Client: My target is an RST domain-containing protein from Pentapetalae, possibly just one domain of it: MPFPTLFSAISREVPPCDMKQVHMHYEQFRAKRLSRGDFVKKLRQIVGDTLLRSTLTELQCKVLFSYQISFLV

The starting binder is an antibody Fv, numbered sequentially along each chain: VH: EVQLQQSGTVLARPGASVKMSCEASGYDDDDVEIHWVKQRPGQGLEWIGAIDLENDETSYIQKFKGKAKLTAVTSTTSVYMELSSLTNEDSAVYYCTLVYIGTVTDYWGQGTLVTVSA VL: EIVLTQSPVTLSVTPGDSVSLSCRASRDVSFLLHWFQQTSHESPRLLIKYADVLESGIPSRFSGSGSGTDFTLSINSVETEDFGMYFCQQTQSSLHTFGGGTKLEIK

A model of the two together, with the target as the first chain:
Amino acid sequence: MPFPTLFSAISREVPPCDMKQVHMHYEQFRAKRLSRGDFVKKLRQIVGDTLLRSTLTELQCKVLFSYQISFLV
Amino acid sequence: EVQLQQSGTVLARPGASVKMSCEASGYDDDDVEIHWVKQRPGQGLEWIGAIDLENDETSYIQKFKGKAKLTAVTSTTSVYMELSSLTNEDSAVYYCTLVYIGTVTDYWGQGTLVTVSA
Amino acid sequence: EIVLTQSPVTLSVTPGDSVSLSCRASRDVSFLLHWFQQTSHESPRLLIKYADVLESGIPSRFSGSGSGTDFTLSINSVETEDFGMYFCQQTQSSLHTFGGGTKLEIK
Repeated sequence: MPFPTLFSAISREVPPCDMKQVHMHYEQFRAKRLSRGDFVKKLRQIVGDTLLRSTLTELQCKVLFSYQISFLV
Repeated sequence: EVQLQQSGTVLARPGASVKMSCEASGYDDDDVEIHWVKQRPGQGLEWIGAIDLENDETSYIQKFKGKAKLTAVTSTTSVYMELSSLTNEDSAVYYCTLVYIGTVTDYWGQGTLVTVSA
Repeated sequence: EIVLTQSPVTLSVTPGDSVSLSCRASRDVSFLLHWFQQTSHESPRLLIKYADVLESGIPSRFSGSGSGTDFTLSINSVETEDFGMYFCQQTQSSLHTFGGGTKLEIK
């Protein structure tokens, strides 16, 4: 699952100042100034595991539902 | 480092089509798009559309649907924009930009000048 | 499609003046509003990202504020190299529309 999709999904639940920091760290990761592991650590610190886990579960359910609909049509 | 090289100036007649290129290098292949921007002389920036370099999916602002067509060559780093049914309103500089999805980036090509005249 | 409306269209000032440029979005864009400058016939450059984050290498006399639909670019003590065009852009939508621009010109 792409990180930008995750950011979009959590953005309503996360204070704007925290979401700005998420985007800034992601830019550092894309510029290769931050490893993927270190970016994930920062993401967990800012957003929290509870919201991340629930959002990932929700997104996985949406993907499966969309696949089922596409397959039936 | 990211570099965008655009094709040269085009002189075209009304009703014709033009195809211009944007060659990108030095970028990370994941979640990257090429976006196109129009600027008429002395005027503002108009976002035209984008093409996803991973899957060739395209998006366009409504104004440019049917006017602009974006394509990519999978085996190279080249993206093309074709403008059809040219009019004087299409005379402009056209920029390509490289955008990592989820970021705001400042990678611009040098622009391609298109001049449409009778 | 999200429409960005910039005002004023033209702003005439003397070097040393402080100015504010407005960008209003037709829908909520949160903090995903960015400012570009174009002072030559070359491509624009990024000044401010995420409403209020100054891009590296940009002078501190530039600042941004706002969220949602109303955004402001401020220039404290305009310098001669600042005259030119300013554009806002939103990235809330995958269609990254620009505002119509504000021309900052010498009085």

Where does it sit?

Consultant: On a largely helical surface. VL Phe31 lies against the target's Pro16, Met19, Lys20 and His23, while VL Lys49, Tyr50 and Val53 gather around Met24. VL Asp52 pairs with the target's Lys20, and VL Lys49 with Glu27. The VH CDR-H3 loop reaches Pro4, His23, Tyr26, Glu27 and Arg30, and VH Asp28 and Asp30 in CDR-H1 also engage Arg30.

All structures and binding outcomes here come from prediction, not from an assay. Each design is built on and compared with the best so far, called the reference.

Client: Give a verdict on VL p.Tyr50Leu: tighter, looser or the same?

Consultant: Looser, by prediction. This CDR-L2 tyrosine rests against the target's His23, Met24 and Glu27 and hydrogen-bonds to Glu27. Leucine keeps His23 and Met24 and adds a backbone hydrogen bond with Lys20, but loses Glu27, which probably matters. VH Gly102 also loses its bond to His23, and VL Lys49 leaves Met24 and sits near the target's like-charged Arg33.

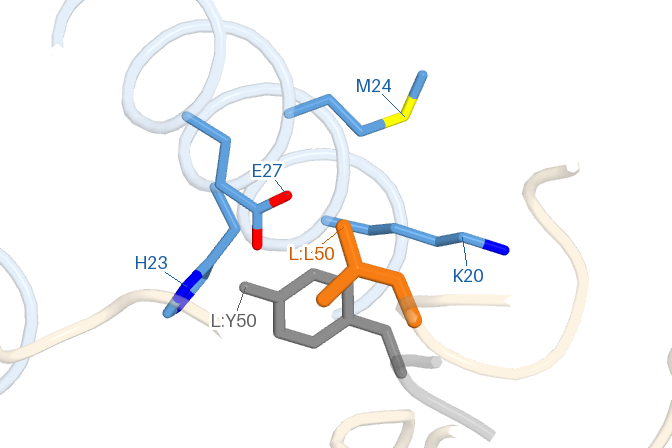
VL p.Tyr50Leu, with the old side chain gray, the new one orange, and the target's Lys20, His23, Met24 and Glu27 blue. Only one of the repeated predictions is pictured each time, with dashes for its possible hydrogen bonds; only those that persist from model to model count as bonds in the text.

Client: True or false: VH p.Gly102Phe is predicted to make a weaker binder.

Consultant: True, it is predicted to be far weaker. This CDR-H3 glycine makes a backbone hydrogen bond with the target's His23. With phenylalanine the pose shifts, the ring landing among the target's Leu6, Val40, Leu43, Arg44, Leu52 and Leu56, and VL Lys49 loses Met24. I infer that the original arrangement has no room for a ring, and the new hydrophobic contacts do not compensate.

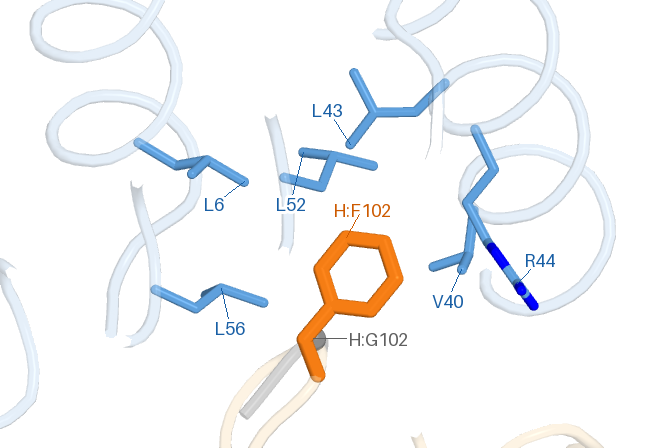
VH p.Gly102Phe, with the old binder laid onto the new pose beside the target's Leu6, Val40, Leu43, Arg44, Leu52 and Leu56.

Client: In the model, does VL p.Lys49Ser tighten or loosen the complex?

Consultant: Neither; modelled binding is about the same. This framework lysine touches the target's Met24 and forms a salt bridge with Glu27. Serine makes no lasting contact, and VL Tyr50 loses Met24 too. The salt bridge seems dispensable, perhaps because pairing charges barely repays the cost of stripping their water.

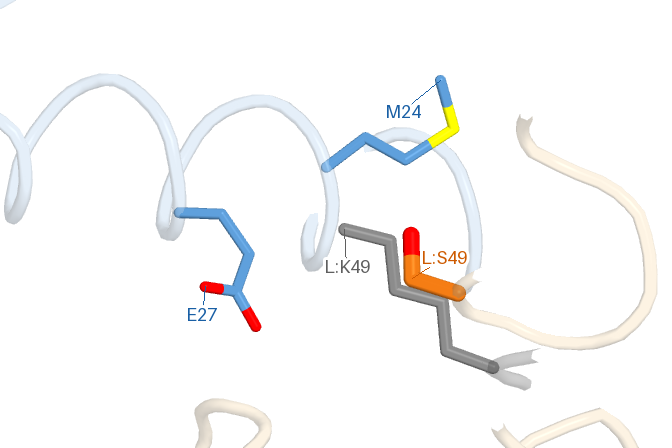
VL p.Lys49Ser with the target's Met24 and Glu27.

Client: Does VH p.Thr103Lys weaken the interaction?

Consultant: Yes, severely, according to the prediction. This CDR-H3 threonine nestles against the target's Tyr26 and Glu27. Lysine might seem a good partner for glutamate, yet the model finds no reliable placement for the binder. A long, charged side chain may not fit where a compact one does.

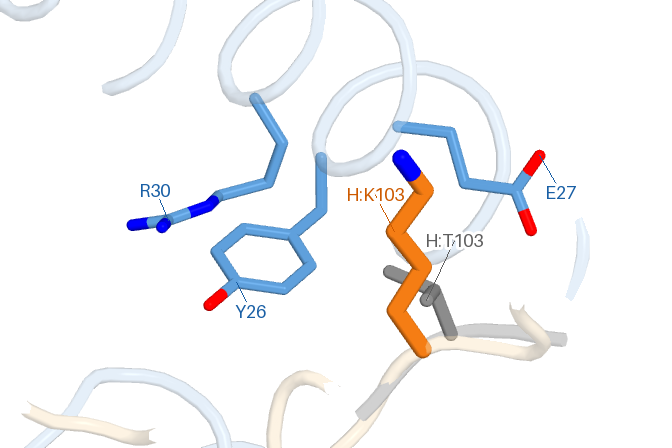
VH p.Thr103Lys with the target's Tyr26, Glu27 and Arg30.

Client: Does VH p.Ile101Met make a better or a worse binder?

Consultant: Neither; predicted binding stays comparable. Isoleucine and methionine both lean on the target's Pro4, so this CDR-H3 position appears to accept either hydrophobic shape. The starting design remains the reference.

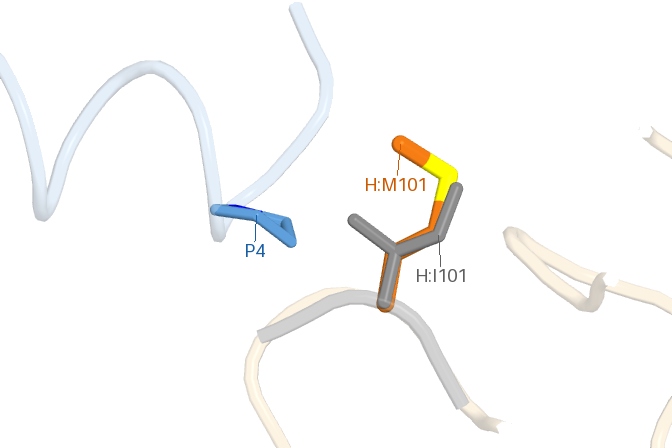
VH p.Ile101Met with the target's Pro4.

Client: Would you expect VL p.Tyr50Phe to bind less well than the reference?

Consultant: Yes, weaker binding is predicted. Phenylalanine keeps the ring against the target's His23, Met24 and Glu27, and adds contact and a backbone hydrogen bond with Lys20. The hydrogen bond to Glu27 is gone. Since the substitution removes only the hydroxyl, that bond probably contributes something the ring alone cannot.

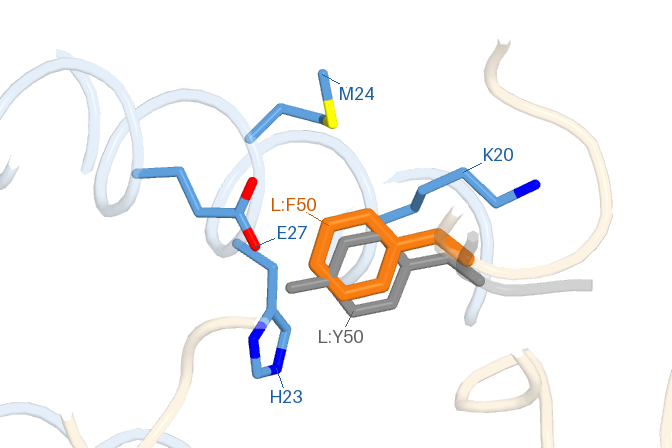
VL p.Tyr50Phe with the target's Lys20, His23, Met24 and Glu27.

Client: What is the verdict on VH p.Asp31Gly?

Consultant: Looser, in the model. This CDR-H1 aspartate only grazes the target's Pro2, Pro4, Tyr26 and Arg30, and glycine retains just a faint touch on Arg30. Such light contacts explain little, though glycine may also make the loop too flexible.

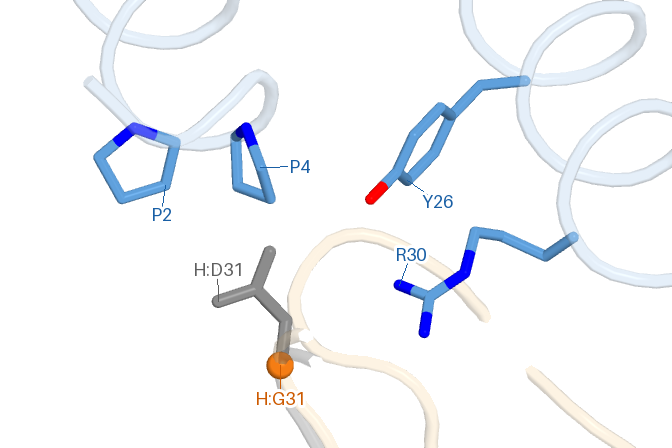
VH p.Asp31Gly with the target's Pro2, Pro4, Tyr26 and Arg30.

Client: True or false: VH p.Asp106Val weakens predicted binding.

Consultant: False; predicted binding barely shifts. Neither residue has a stable contact with the target from this CDR-H3 position. VL Tyr50 picks up a backbone hydrogen bond with the target's Lys20, to no evident benefit, and the substitution is not kept.

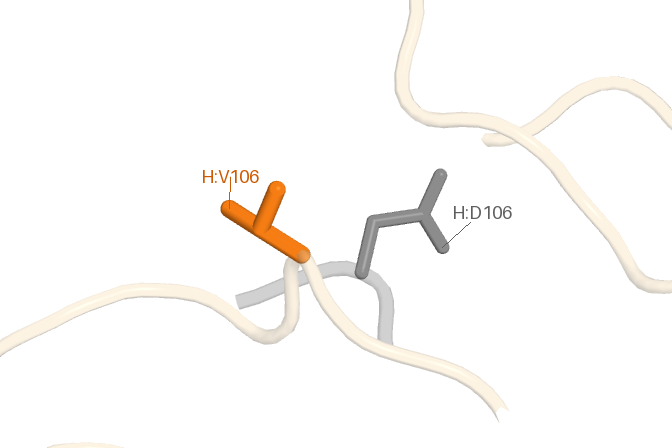
VH p.Asp106Val, with no target residue near enough to draw.

Client: Does VL p.Tyr50Gln tighten or loosen the modelled complex?

Consultant: It loosens the modelled complex greatly. Where tyrosine covers the target's His23, Met24 and Glu27, glutamine leaves the binder without a trustworthy pose. Its amide can form hydrogen bonds, but presumably cannot replace the ring's broad surface.

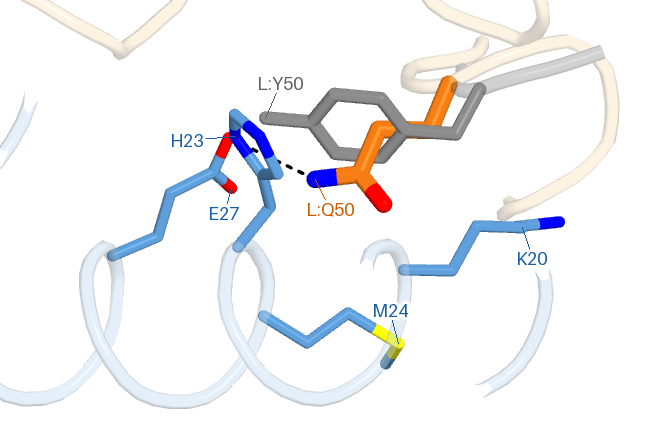
VL p.Tyr50Gln with the target's Lys20, His23, Met24 and Glu27.

Client: Is the interaction weakened by VH p.Asp31Gln?

Consultant: No, it is predicted to tighten, and this design becomes the reference. Aspartate's glancing contacts give way to real packing against the target's Pro2. Glutamine's extra reach is a plausible cause. Removing the charge seems insufficient by itself, since glycine does that too and fares worse.

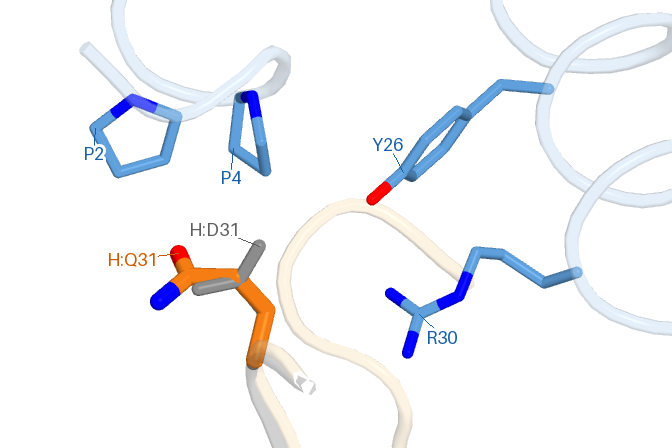
VH p.Asp31Gln with the target's Pro2, Pro4, Tyr26 and Arg30.

Client: How would you assess VH p.Thr105Ile, better or worse?

Consultant: A better binder, by prediction, so it joins VH Gln31 in the reference. Threonine at this CDR-H3 position has no consistent contact, whereas isoleucine settles against the target's Glu27. Even a charged residue has a carbon stem, and the larger hydrophobic side chain probably covers it.

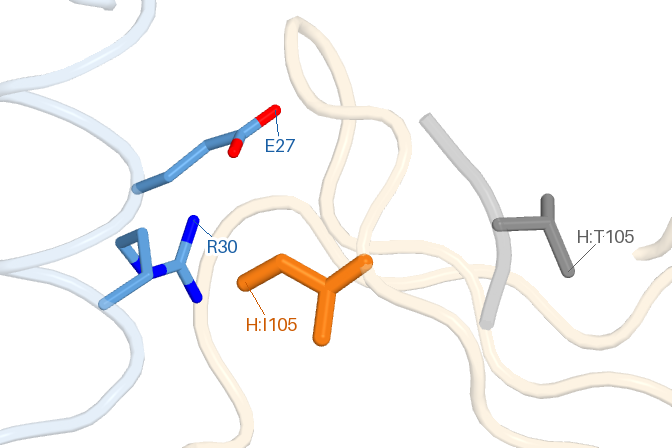
VH p.Thr105Ile, with the old binder laid onto the new pose beside the target's Glu27 and Arg30.

Client: Should I expect VH p.Thr103Tyr to bind less well than the reference?

Consultant: Yes, much weaker binding is predicted. Threonine's fit against the target's Tyr26 and Glu27 gives way to a complex the model cannot place with confidence. Lysine and tyrosine differ chemically but are both large, which suggests that space is the constraint.

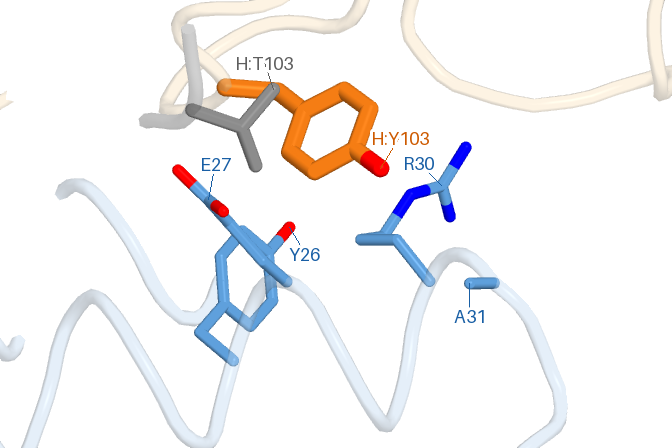
VH p.Thr103Tyr with the target's Tyr26, Glu27, Arg30 and Ala31.

Client: Tighter, looser or the same for VH p.Tyr100Trp?

Consultant: Far looser, as modelled. Both rings lie against the target's Arg30 from CDR-H3, but the surroundings change. The salt bridge to Arg30 passes from VH Asp28 to Asp29, VH Asp30 loses its backbone hydrogen bond with Arg30, and VH Gln31 leaves Pro2. The bulkier ring may displace CDR-H1, though these changes need not explain the whole loss.

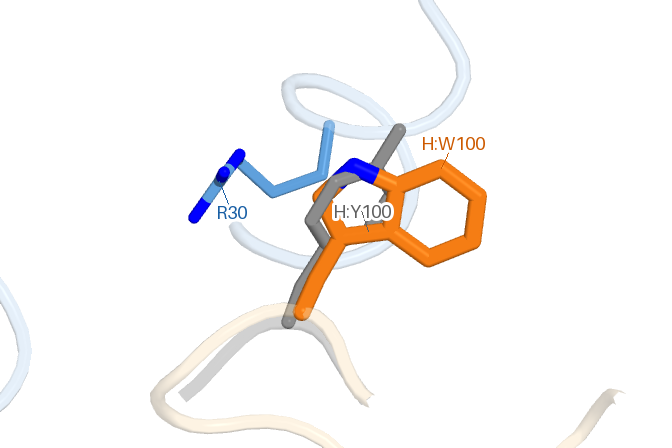
VH p.Tyr100Trp with the target's Arg30.

Client: True or false: VL p.Tyr50Arg is predicted to make a weaker binder.

Consultant: True, far weaker in the prediction. The reference's tyrosine contacts the target's Lys20, His23, Met24 and Glu27, hydrogen-bonding to the last. With arginine, no dependable pose emerges. It could in principle pair with Glu27, but it probably packs less well and brings positive charge near Lys20.

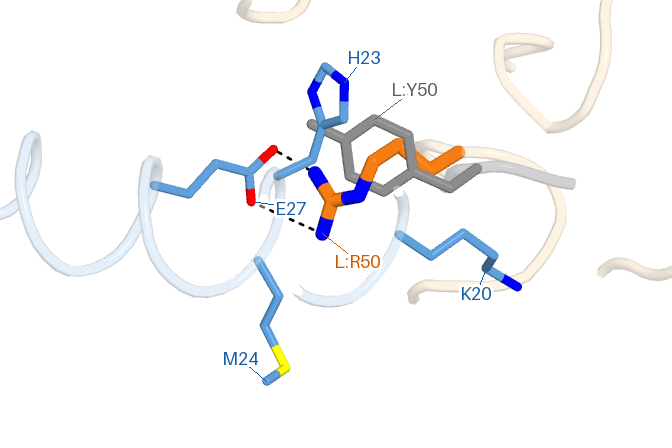
VL p.Tyr50Arg with the target's Lys20, His23, Met24 and Glu27.

Client: In the model, does VH p.Asp30Asn/p.Val104Thr tighten or loosen the complex?

Consultant: It tightens the modelled complex, and both substitutions are kept. In CDR-H3, threonine retains valine's backbone hydrogen bond with the target's Glu27 and adds another, offering a hydroxyl within nearly the same shape. In CDR-H1, asparagine gives up aspartate's backbone bond with Arg30 and has no persistent contact.

The target's Arg30 now forms its salt bridge with VH Asp29 instead of Asp28, and gains backbone hydrogen bonds with VH Gln31 and Ile101, which leave the target's Pro2 and Pro4 respectively. Neither substitution appears alone, so I cannot divide the credit.

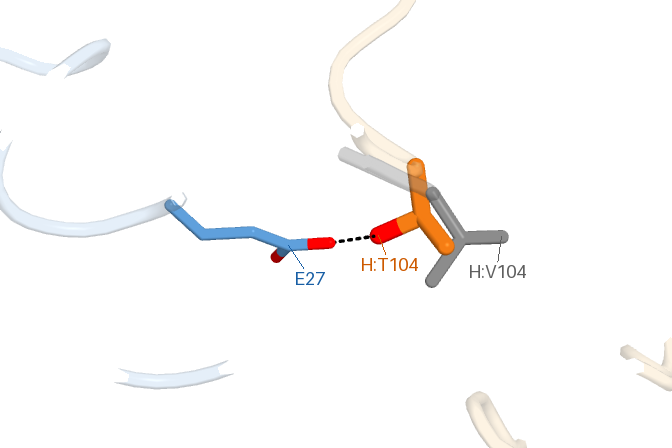
VH p.Val104Thr with the target's Glu27.

Client: Which design is best overall?

Consultant: The one carrying VH p.Asp30Asn/p.Asp31Gln/p.Val104Thr/p.Thr105Ile, with VL unchanged. It is predicted to bind far better than the start, with a confidently modelled interface: VH: EVQLQQSGTVLARPGASVKMSCEASGYDDNQVEIHWVKQRPGQGLEWIGAIDLENDETSYIQKFKGKAKLTAVTSTTSVYMELSSLTNEDSAVYYCTLVYIGTTIDYWGQGTLVTVSA VL: EIVLTQSPVTLSVTPGDSVSLSCRASRDVSFLLHWFQQTSHESPRLLIKYADVLESGIPSRFSGSGSGTDFTLSINSVETEDFGMYFCQQTQSSLHTFGGGTKLEIK

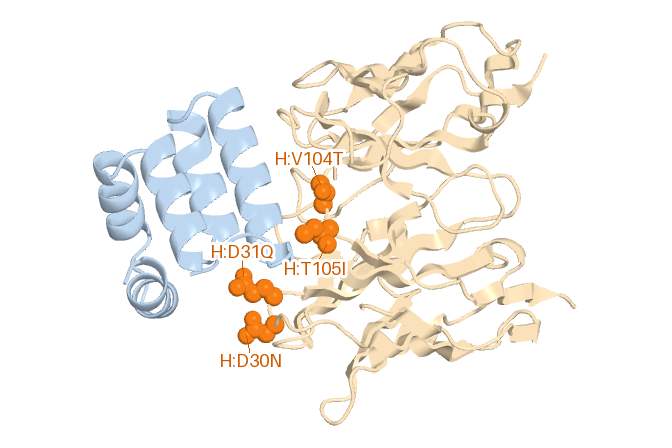
The whole final complex, with the target pale blue, the binder pale orange, and side chains that differ from the start as orange spheres.

Client: What does this target want from a binder?

Consultant: The predictions favor close coverage of its helical face from Pro16 to Arg30. At VL position 50 they favor tyrosine, apparently for both its ring and its hydrogen bond to the target's Glu27. Around that glutamate, the best design also has a compact VH Thr103, a hydrogen-bonding VH Thr104 and a hydrophobic VH Ile105.

The target's Arg30 is met by VH Tyr100, an acidic CDR-H1 residue and backbone hydrogen bonds, with glutamine preferred to aspartate or glycine at VH position 31. VL Phe31, Asp52 and Val53 cover the Pro16 to Met24 end, though no substitution tests them. VL Lys49, VH Ile101 and VH Asp106 each tolerate the replacement tried.

The predictions argue against replacing VL Tyr50 and against adding bulk at VH positions 100, 102 and 103. They also disfavor placing a long positive side chain at VL 50 or VH 103 simply because the target's Glu27 is nearby.